Engineer: The target is an AsnC family transcriptional regulator from Bacteria.
Target sequence: MITSIILLNVVRTRINEIAEQLAGMDEVSEVYSVTGNYDLVAIVRVEHNDDLARLVTDQLVKIDGIEKTDTMLAFKAYSRHDLEAMFSL
Starting binder: PSEAERRRAAVVAEMRRSVEGLGDDIDAARRYLRDTIIAHQDDPILMNALLNEADRMLLELRRRLEAAQ

Folding the sequences together gives this model.
Amino acid sequence: MITSIILLNVVRTRINEIAEQLAGMDEVSEVYSVTGNYDLVAIVRVEHNDDLARLVTDQLVKIDGIEKTDTMLAFKAYSRHDLEAMFSL
Amino acid sequence: PSEAERRRAAVVAEMRRSVEGLGDDIDAARRYLRDTIIAHQDDPILMNALLNEADRMLLELRRRLEAAQ
């Protein structure tokens, strides 16, 4: 399982439309409308790196109104649930 | 910049030049970019740089093609 965080700037009048389009994709777990230098944050979860490459080259390019993206690959996720499970053994 | 950073920048620059050489063939650009990103998946810093550059180029190419219609 690979997690990627994608920050997006989009055409301002279409933020809700684009957020809904992103959230409808199977690879996208969550989409947030945020403050700061970006408009949207998408959390992507895929099984393999080639799935992530295809998302960028085949699916994101089809979304009209995306002006800029900044993609980050997550190396490791930390959660309270994982820590508690580790100590229960 | 470090030697690793220079090498990664060179790979990104070569990918950019190759896509520019494909002109307006967006399907060829998408396939080349996908294959190039996958070929470097064992270097996650480079792979991430390639992902970001690919997305930038495809967004630009799409806008250029839409403006020509």
């Amino acid at each position: 399982m690979i997690t990627s965080i994608i920050l997006l700037n989009v055409v301002r009048t279409r933020i809700n439309e684009i957020a809904e389009q992103l959230a409808g994709m199977d690879e996208v777990s969550e989409v947030y409308s945020v403050t700061g230098n970006y408009d949207l944050v998408a959390i992507v979860r895929v099984e393999h790196n080639d799935d992530l490459a295809r998302l960028v080259t085949d699916q994101l390019v089809k979304i009209d109104g995306i002006e800029k993206t900044d993609t980050m690959l997550a190396f490791k996720a930390y959660s309270r649930h994982d820590l508690e499970a580790m100590f229960s053994l | 910049p470090s030697e690793a950073e220079r090498r990664r920048a060179a790979v990104v620059a070569e990918m950019r030049r190759s896509v520019e050489g494909l002109g307006d063939d967006i399907d060829a650009a998408r396939r080349y970019l996908r294959d190039t990103i996958i070929a470097h998946q064992d270097d996650p810093i480079l792979m991430n740089a390639l992902l970001n550059e690919a997305d930038r180029m495809l967004l630009e190419l799409r806008r250029r093609l839409e403006a020509a219609q």
Binding outcomes here are judged by scoring the interfaces of predicted structures, so structures and outcomes alike are computed, not measured. The first step puts two replacements on the binder's helix 2: R34S + I37H. How does the pair fare?

Analyst: It is expected to reduce affinity by a large margin, so the starting design stays the parent. There, R34 lies over A53, R54 and T57 of the target, with its positive charge close to that of R54, and I37 rests on A53. With S34 and H37, the model no longer settles on a reliable placement, so no new contacts can be read. Swapping a greasy side chain for a polar one beside A53 probably hurts, but the pair doesn't separate the two effects.

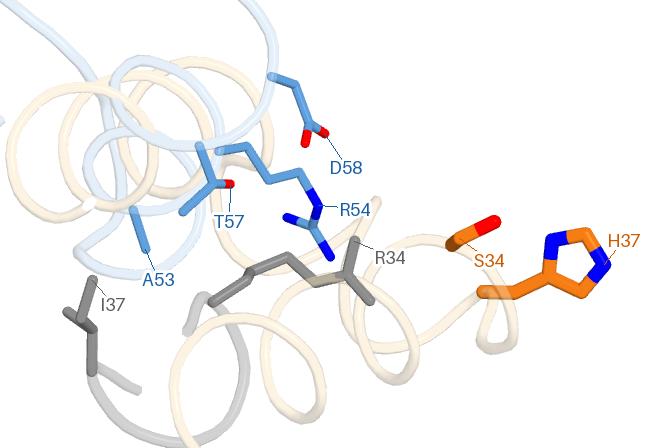
R34S + I37H, with the old side chains in gray, the new ones in orange and target residues A53, R54, T57 and D58 in blue. The close-ups each come from a single predicted structure, whose polar contacts are dashed; some don't hold up in repeat predictions, and the text doesn't count them.

Engineer: Next is a single replacement on helix 3, N52S. What does the calculation say?

Analyst: It strongly disfavors the change, and N52 stays. In the parent, the N52 side chain hydrogen-bonds to the backbone of T71, on a target strand, and also packs against T71. S52 keeps the hydrogen bond but loses the packing. Serine is shorter than asparagine, so it likely fills this spot less well.

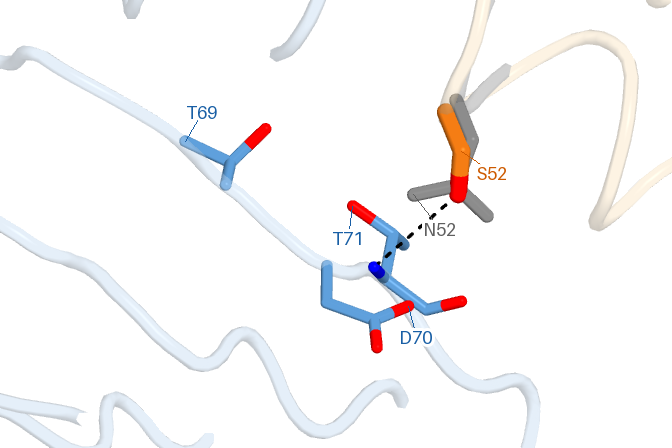
N52S beside target residues T69, D70 and T71.

Engineer: Back to helix 2, with I37V alone. Does so small a change matter?

Analyst: Computed binding goes down, plainly though not drastically, and I37 is retained. V37 still touches the target's A53, as I37 does. Elsewhere, the binder's L51 loses its packing on L73. Valine is slightly smaller than isoleucine, which may leave the contact less well filled.

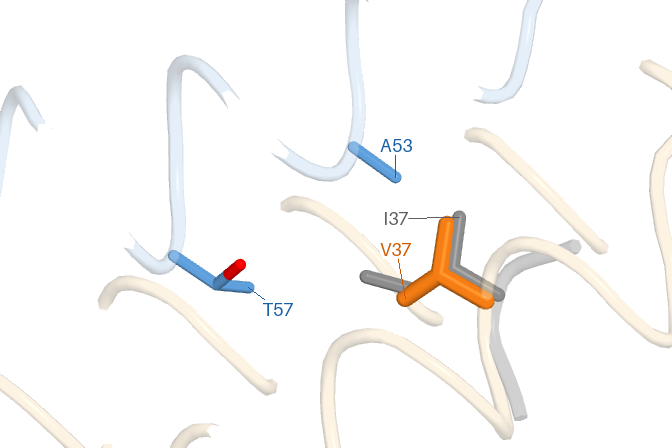
I37V near target residues A53 and T57.

Engineer: The next step joins two helix 3 replacements, M57Q + L59F. Where does that land?

Analyst: About level with the parent, so neither is carried forward. Position 57 has no steady contact with the target before or after. At 59, leucine packs on I66, while phenylalanine reaches L60, I66 and T69. Against that, the binder's D55 loses its packing on V56 and T69. The larger aromatic ring seems to gain surface at one place while contact is lost at another.

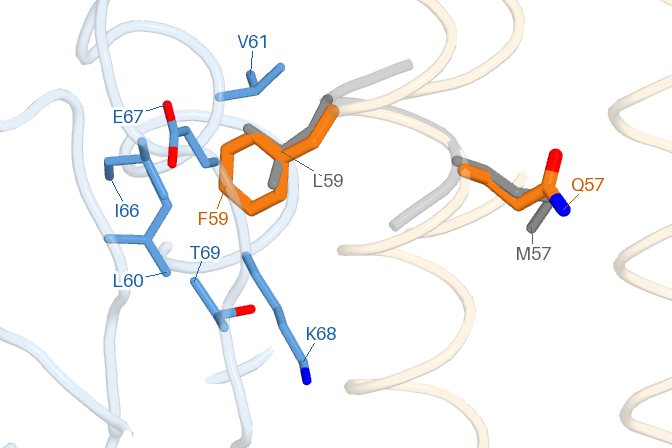
M57Q + L59F, with target residues L60, V61, I66, E67, K68 and T69.

Engineer: Now I37W on helix 2 comes together with E66Q on helix 3. What is the result?

Analyst: The double variant is predicted to bind far more weakly, and the parent is unchanged. I37 sits on the target's A53, and E66 holds a negative charge close to that of D64. With both replaced, the predicted complex has no dependable arrangement. Tryptophan is much bulkier than isoleucine and may not fit against A53, though E66Q can't be excluded as a contributor.

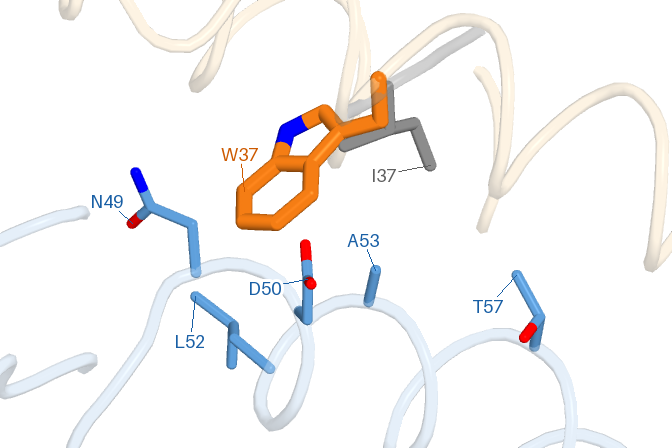
I37W near target residues N49, D50, L52, A53 and T57.

Engineer: R34 comes up again, this time as R34A, along with D55S on helix 3. Better or worse?

Analyst: Better: the pair is expected to enhance affinity, and both replacements enter the new parent. A34 keeps only the packing on T57, giving up A53 and R54 along with the crowding of like charges at R54. S55 keeps the hydrogen bond to T69 but not the packing on V56 and T69. Around them, R30 now packs on K62, L59 on V61, and the R62 side chain bonds to the backbone of I66. Q41 loses its hydrogen bond to N49, and L51 its packing on L73. Relief from the R34–R54 repulsion is a plausible reason, but the credit is shared.

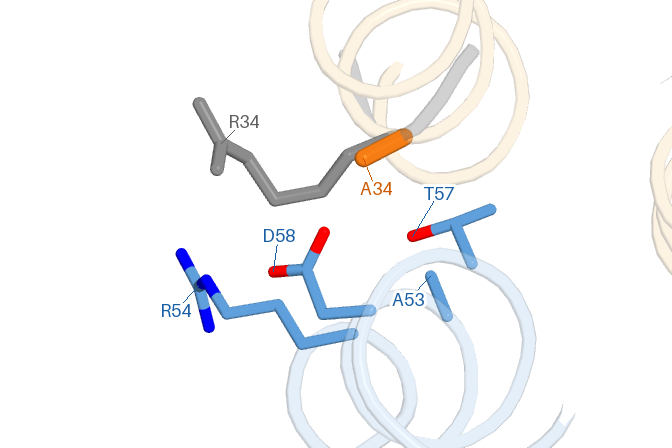
R34A near target residues A53, R54, T57 and D58.

Engineer: From that parent, the step is L33F on helix 2 plus L51I on helix 3. Any movement?

Analyst: Essentially none, so both leucines stay. Position 33 only grazes T57 with either side chain. I51 keeps the packing on L52 and V56 and adds T71. R30 gains a hydrogen bond to the backbone of T57, while S55 loses its bond to T69. Leucine and isoleucine are similar in size and greasiness, which fits the even result.

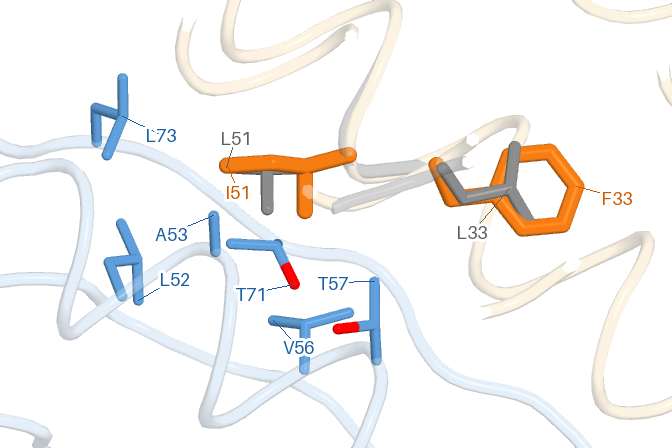
L33F + L51I, with target residues L52, A53, V56, T57, T71 and L73.

Engineer: Two charged residues near the end of helix 3 change next: R63V + E66H. What follows?

Analyst: Computed binding holds steady, and the parent keeps R63 and E66. R63 hydrogen-bonds through its side chain to the backbone of E67, and V63 has no steady contact. H66 makes none either, but it removes the negative charge next to D64. S55 also loses its bond to T69. Easing that repulsion may offset the lost bonds.

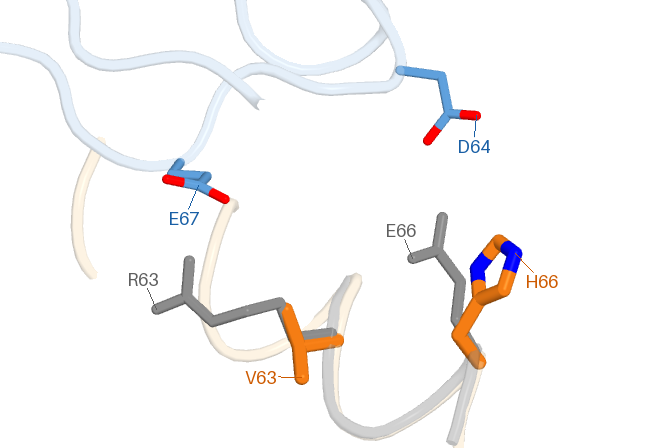
R63V + E66H near target residues D64 and E67.

Engineer: Next, still on helix 3, is L51Y + R62K. How does it compare?

Analyst: It is expected to be a much weaker binder, and the parent stands. That isn't obvious from the new side chains. Y51 packs on L52, A53, V56 and L73 and bonds to the backbone of N49, where L51 touches only L52 and V56. K62 keeps bonds to the backbone of V61 and I63 and gains a salt bridge with D64, but loses the backbone of I66. Nearby, R30 loses K62, S55 loses its bond to T69, and L59 loses V61. Tyrosine's bulk may disturb its neighbors, but the contacts don't settle the matter.

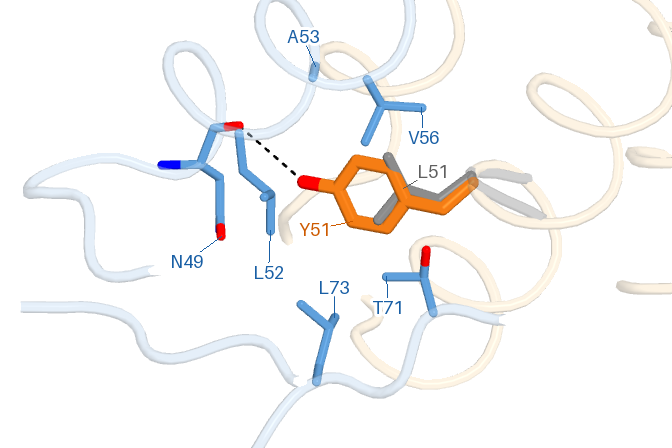
L51Y near target residues N49, L52, A53, V56, T71 and L73.

Engineer: Then come two neighbors at the start of helix 3, M47D + N48G. What do they do?

Analyst: The calculation disfavors them heavily, and M47 and N48 remain. M47 packs on N49. The N48 side chain bonds to the backbone of T71 and L73 and packs on L73. With D47 and G48, no trustworthy binding arrangement emerges. Glycine has no side chain to replace what N48 does, a likely part of the loss, though the two changes are not separated.

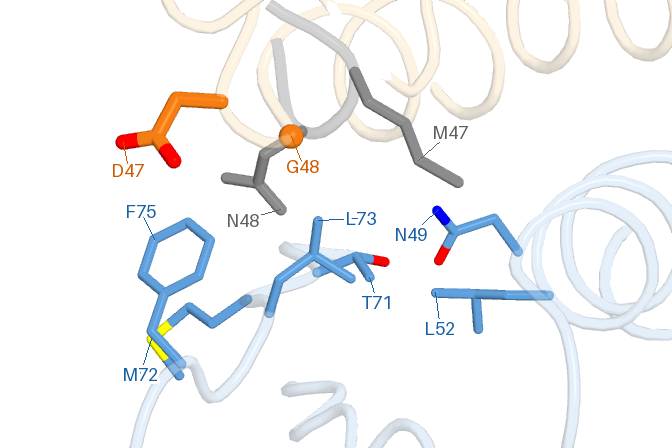
M47D + N48G, with target residues N49, L52, T71, M72, L73 and F75.

Engineer: The next pair on helix 3 is S55N + L58V. What is its fate?

Analyst: A steep predicted loss, so S55 and L58 stay. N55 actually adds contacts: packing on V56 and a bond to T71, besides the one to T69. V58 keeps V61 but gives up T57. R30 swaps its packing on K62 for a bond to the backbone of T57. R62 gains a salt bridge with D64 but loses the backbone of I66, and L59 loses V61. Valine's smaller size may cost something at 58, yet the contacts alone don't account for so large a drop.

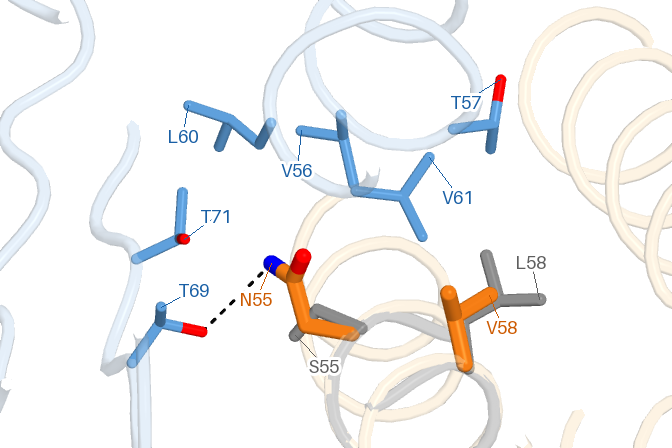
S55N + L58V, with target residues V56, T57, L60, V61, T69 and T71.

Engineer: I37 and L51 now change together, as I37A + L51Q. What does that bring?

Analyst: Predicted binding becomes much weaker, and the parent is kept. A37 only brushes the target's A53, where I37 packs firmly. Q51 still packs on L52 but loses V56. Both replacements reduce greasy contact with the target helix, which probably explains the direction, though not each one's share.

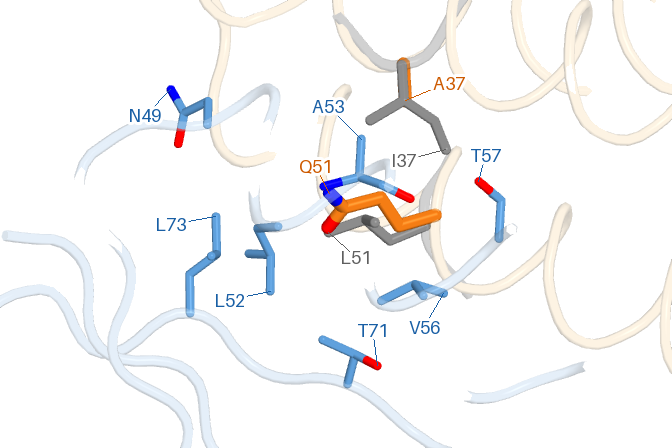
I37A + L51Q, with target residues N49, L52, A53, V56, T57, T71 and L73.

Engineer: Two arginines turn acidic in the next step: R30D on helix 2 and R62E on helix 3. What happens?

Analyst: Computed binding falls sharply, and both arginines stay. R30 packs on T57 and K62, despite sharing a positive charge with K62. The R62 side chain bonds to the backbone of V61, I63 and I66. With both reversed, the model can't place the binder with any certainty. The target's own acids, D58 and D64, lie in this area, so added negative charge is likely unwelcome.

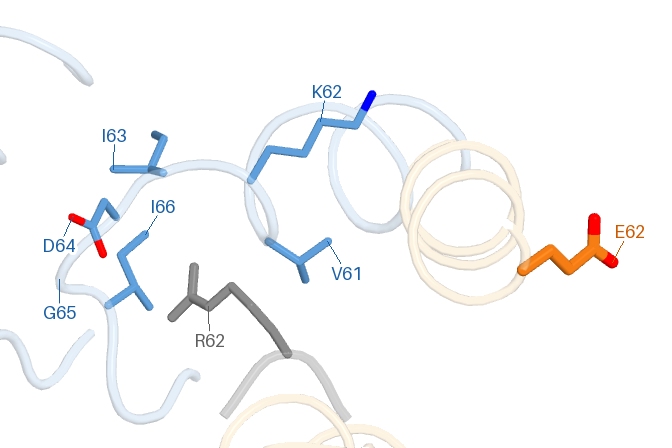
R62E near target residues V61, K62, I63, D64, G65 and I66.

Engineer: L59F returns, this time alone and on the current parent. Does it change the picture?

Analyst: It does. The variant is predicted to bind more tightly, and F59 joins the parent. L59 packs on V61, I66 and K68, and F59 adds E67 and T69. L51 gains T71, N52 a bond to D70, and S55 a bond to the backbone of T69. R30 loses K62, and A34 loses its firm contact with T57. The broader aromatic side chain likely covers more of the target here.

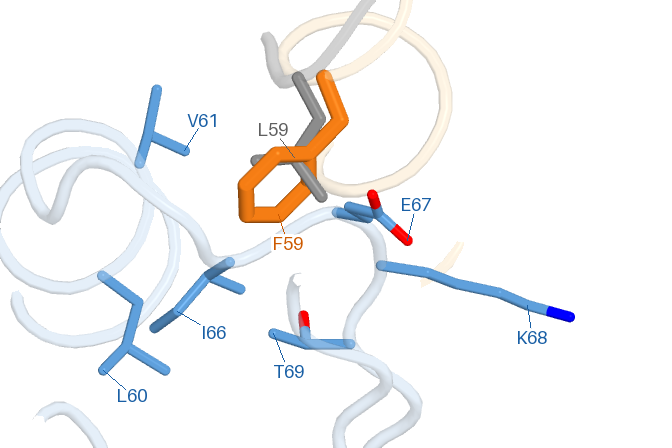
L59F, with target residues L60, V61, I66, E67, K68 and T69.

Engineer: Position 34 is revisited with A34R alone, restoring the original arginine. What is the verdict?

Analyst: No real change, so A34 is kept. The alanine merely skims A53 and T57. R34 packs on R54 and T57 and forms a salt bridge with D58. R30 also packs on T57 and K62, and the backbone of Q41 bonds to N49. These extra contacts bring no predicted gain, perhaps because R34 again sits against the like-charged R54.

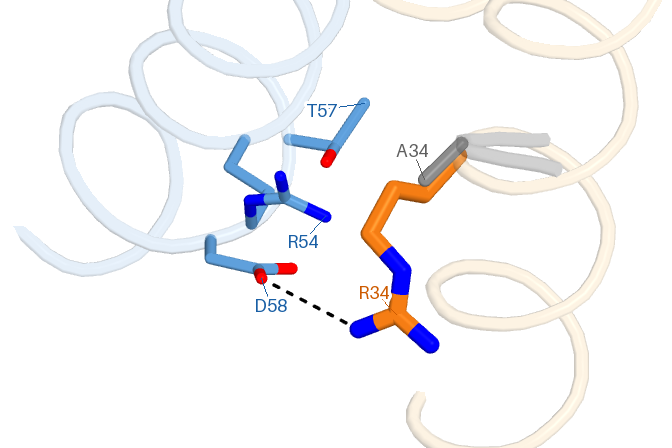
A34R near target residues R54, T57 and D58.

Engineer: Now I26M on helix 2 pairs with N48E on helix 3. Which way does it go?

Analyst: Up: this is expected to be a stronger binder, and M26 and E48 both enter the parent. I26 has no steady contact, and M26 just grazes V61. E48 keeps the packing on L73 but moves its side-chain hydrogen bond from the backbone of T71 to that of L73. L51 loses T71, and N52 its bond to D70. The contacts don't clearly explain the gain, and neither replacement can claim it alone.

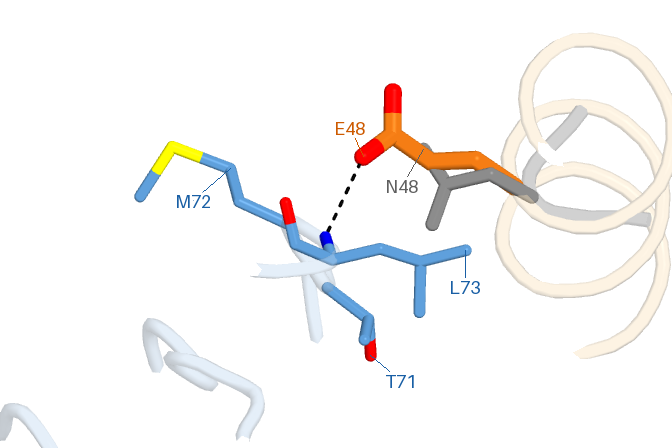
N48E near target residues T71, M72 and L73.

Engineer: The next step is A34R + F59L, which puts the original residues back at both positions. How does it rank?

Analyst: Below the parent, by a plain margin, so A34 and F59 stay. R34 packs on A53, R54 and T57 and pairs with D58, but R30 loses its own salt bridge with D58. L59 keeps I66 and K68 while losing V61, E67 and T69. M47 gains L73 and N52 gains T71, but S55 loses the backbone of T69. Since A34R alone is neutral one parent earlier, the smaller side chain at 59 is the likelier cause.

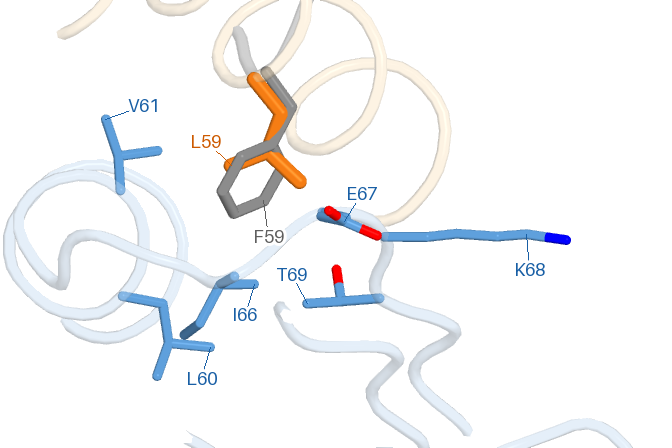
F59L, with target residues L60, V61, I66, E67, K68 and T69.

Engineer: Which design is best overall, and what does it carry?

Analyst: The current parent, with I26M + R34A + N48E + D55S + L59F. It is predicted to bind far more tightly than the start, though whether it really binds is unknown.
Best design: PSEAERRRAAVVAEMRRSVEGLGDDMDAARRYLADTIIAHQDDPILMEALLNEASRMLFELRRRLEAAQ

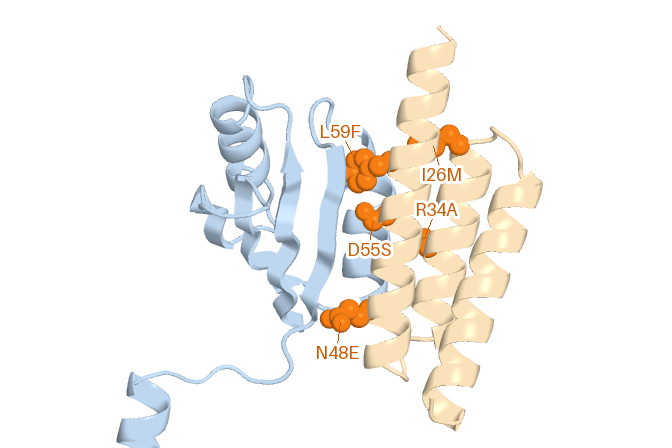
The whole complex, with the target in pale blue, the binder in pale orange and the side chains that differ from the start as orange spheres.

Engineer: So what does this target want from a binder?

Analyst: The predictions favor a greasy core against the target helix that carries L52, A53, V56, T57 and V61. Position 37 suits isoleucine: valine alone is worse, and histidine, tryptophan and alanine all appear in much weaker pairs. Position 51 accepts leucine or isoleucine, while tyrosine and glutamine occur only in poor pairs. Leucine at 58 is the safer choice, on the evidence of one poor pair.

Position 59 favors a large aromatic, phenylalanine, to cover V61, I66 and the strand from E67 to T69. Along that edge, N52 should stay, since even serine costs a lot. Serine at 55 and glutamate at 48 belong to improved pairs, so their own shares are uncertain.

Keep positive charge at 30 and 62, near D58 and D64; acids at both together are strongly disfavored. Position 34 tolerates alanine or arginine, so extra contacts there are no guarantee of a gain. Above all, avoid polar or badly sized side chains at 37, and don't judge a replacement by its contacts alone.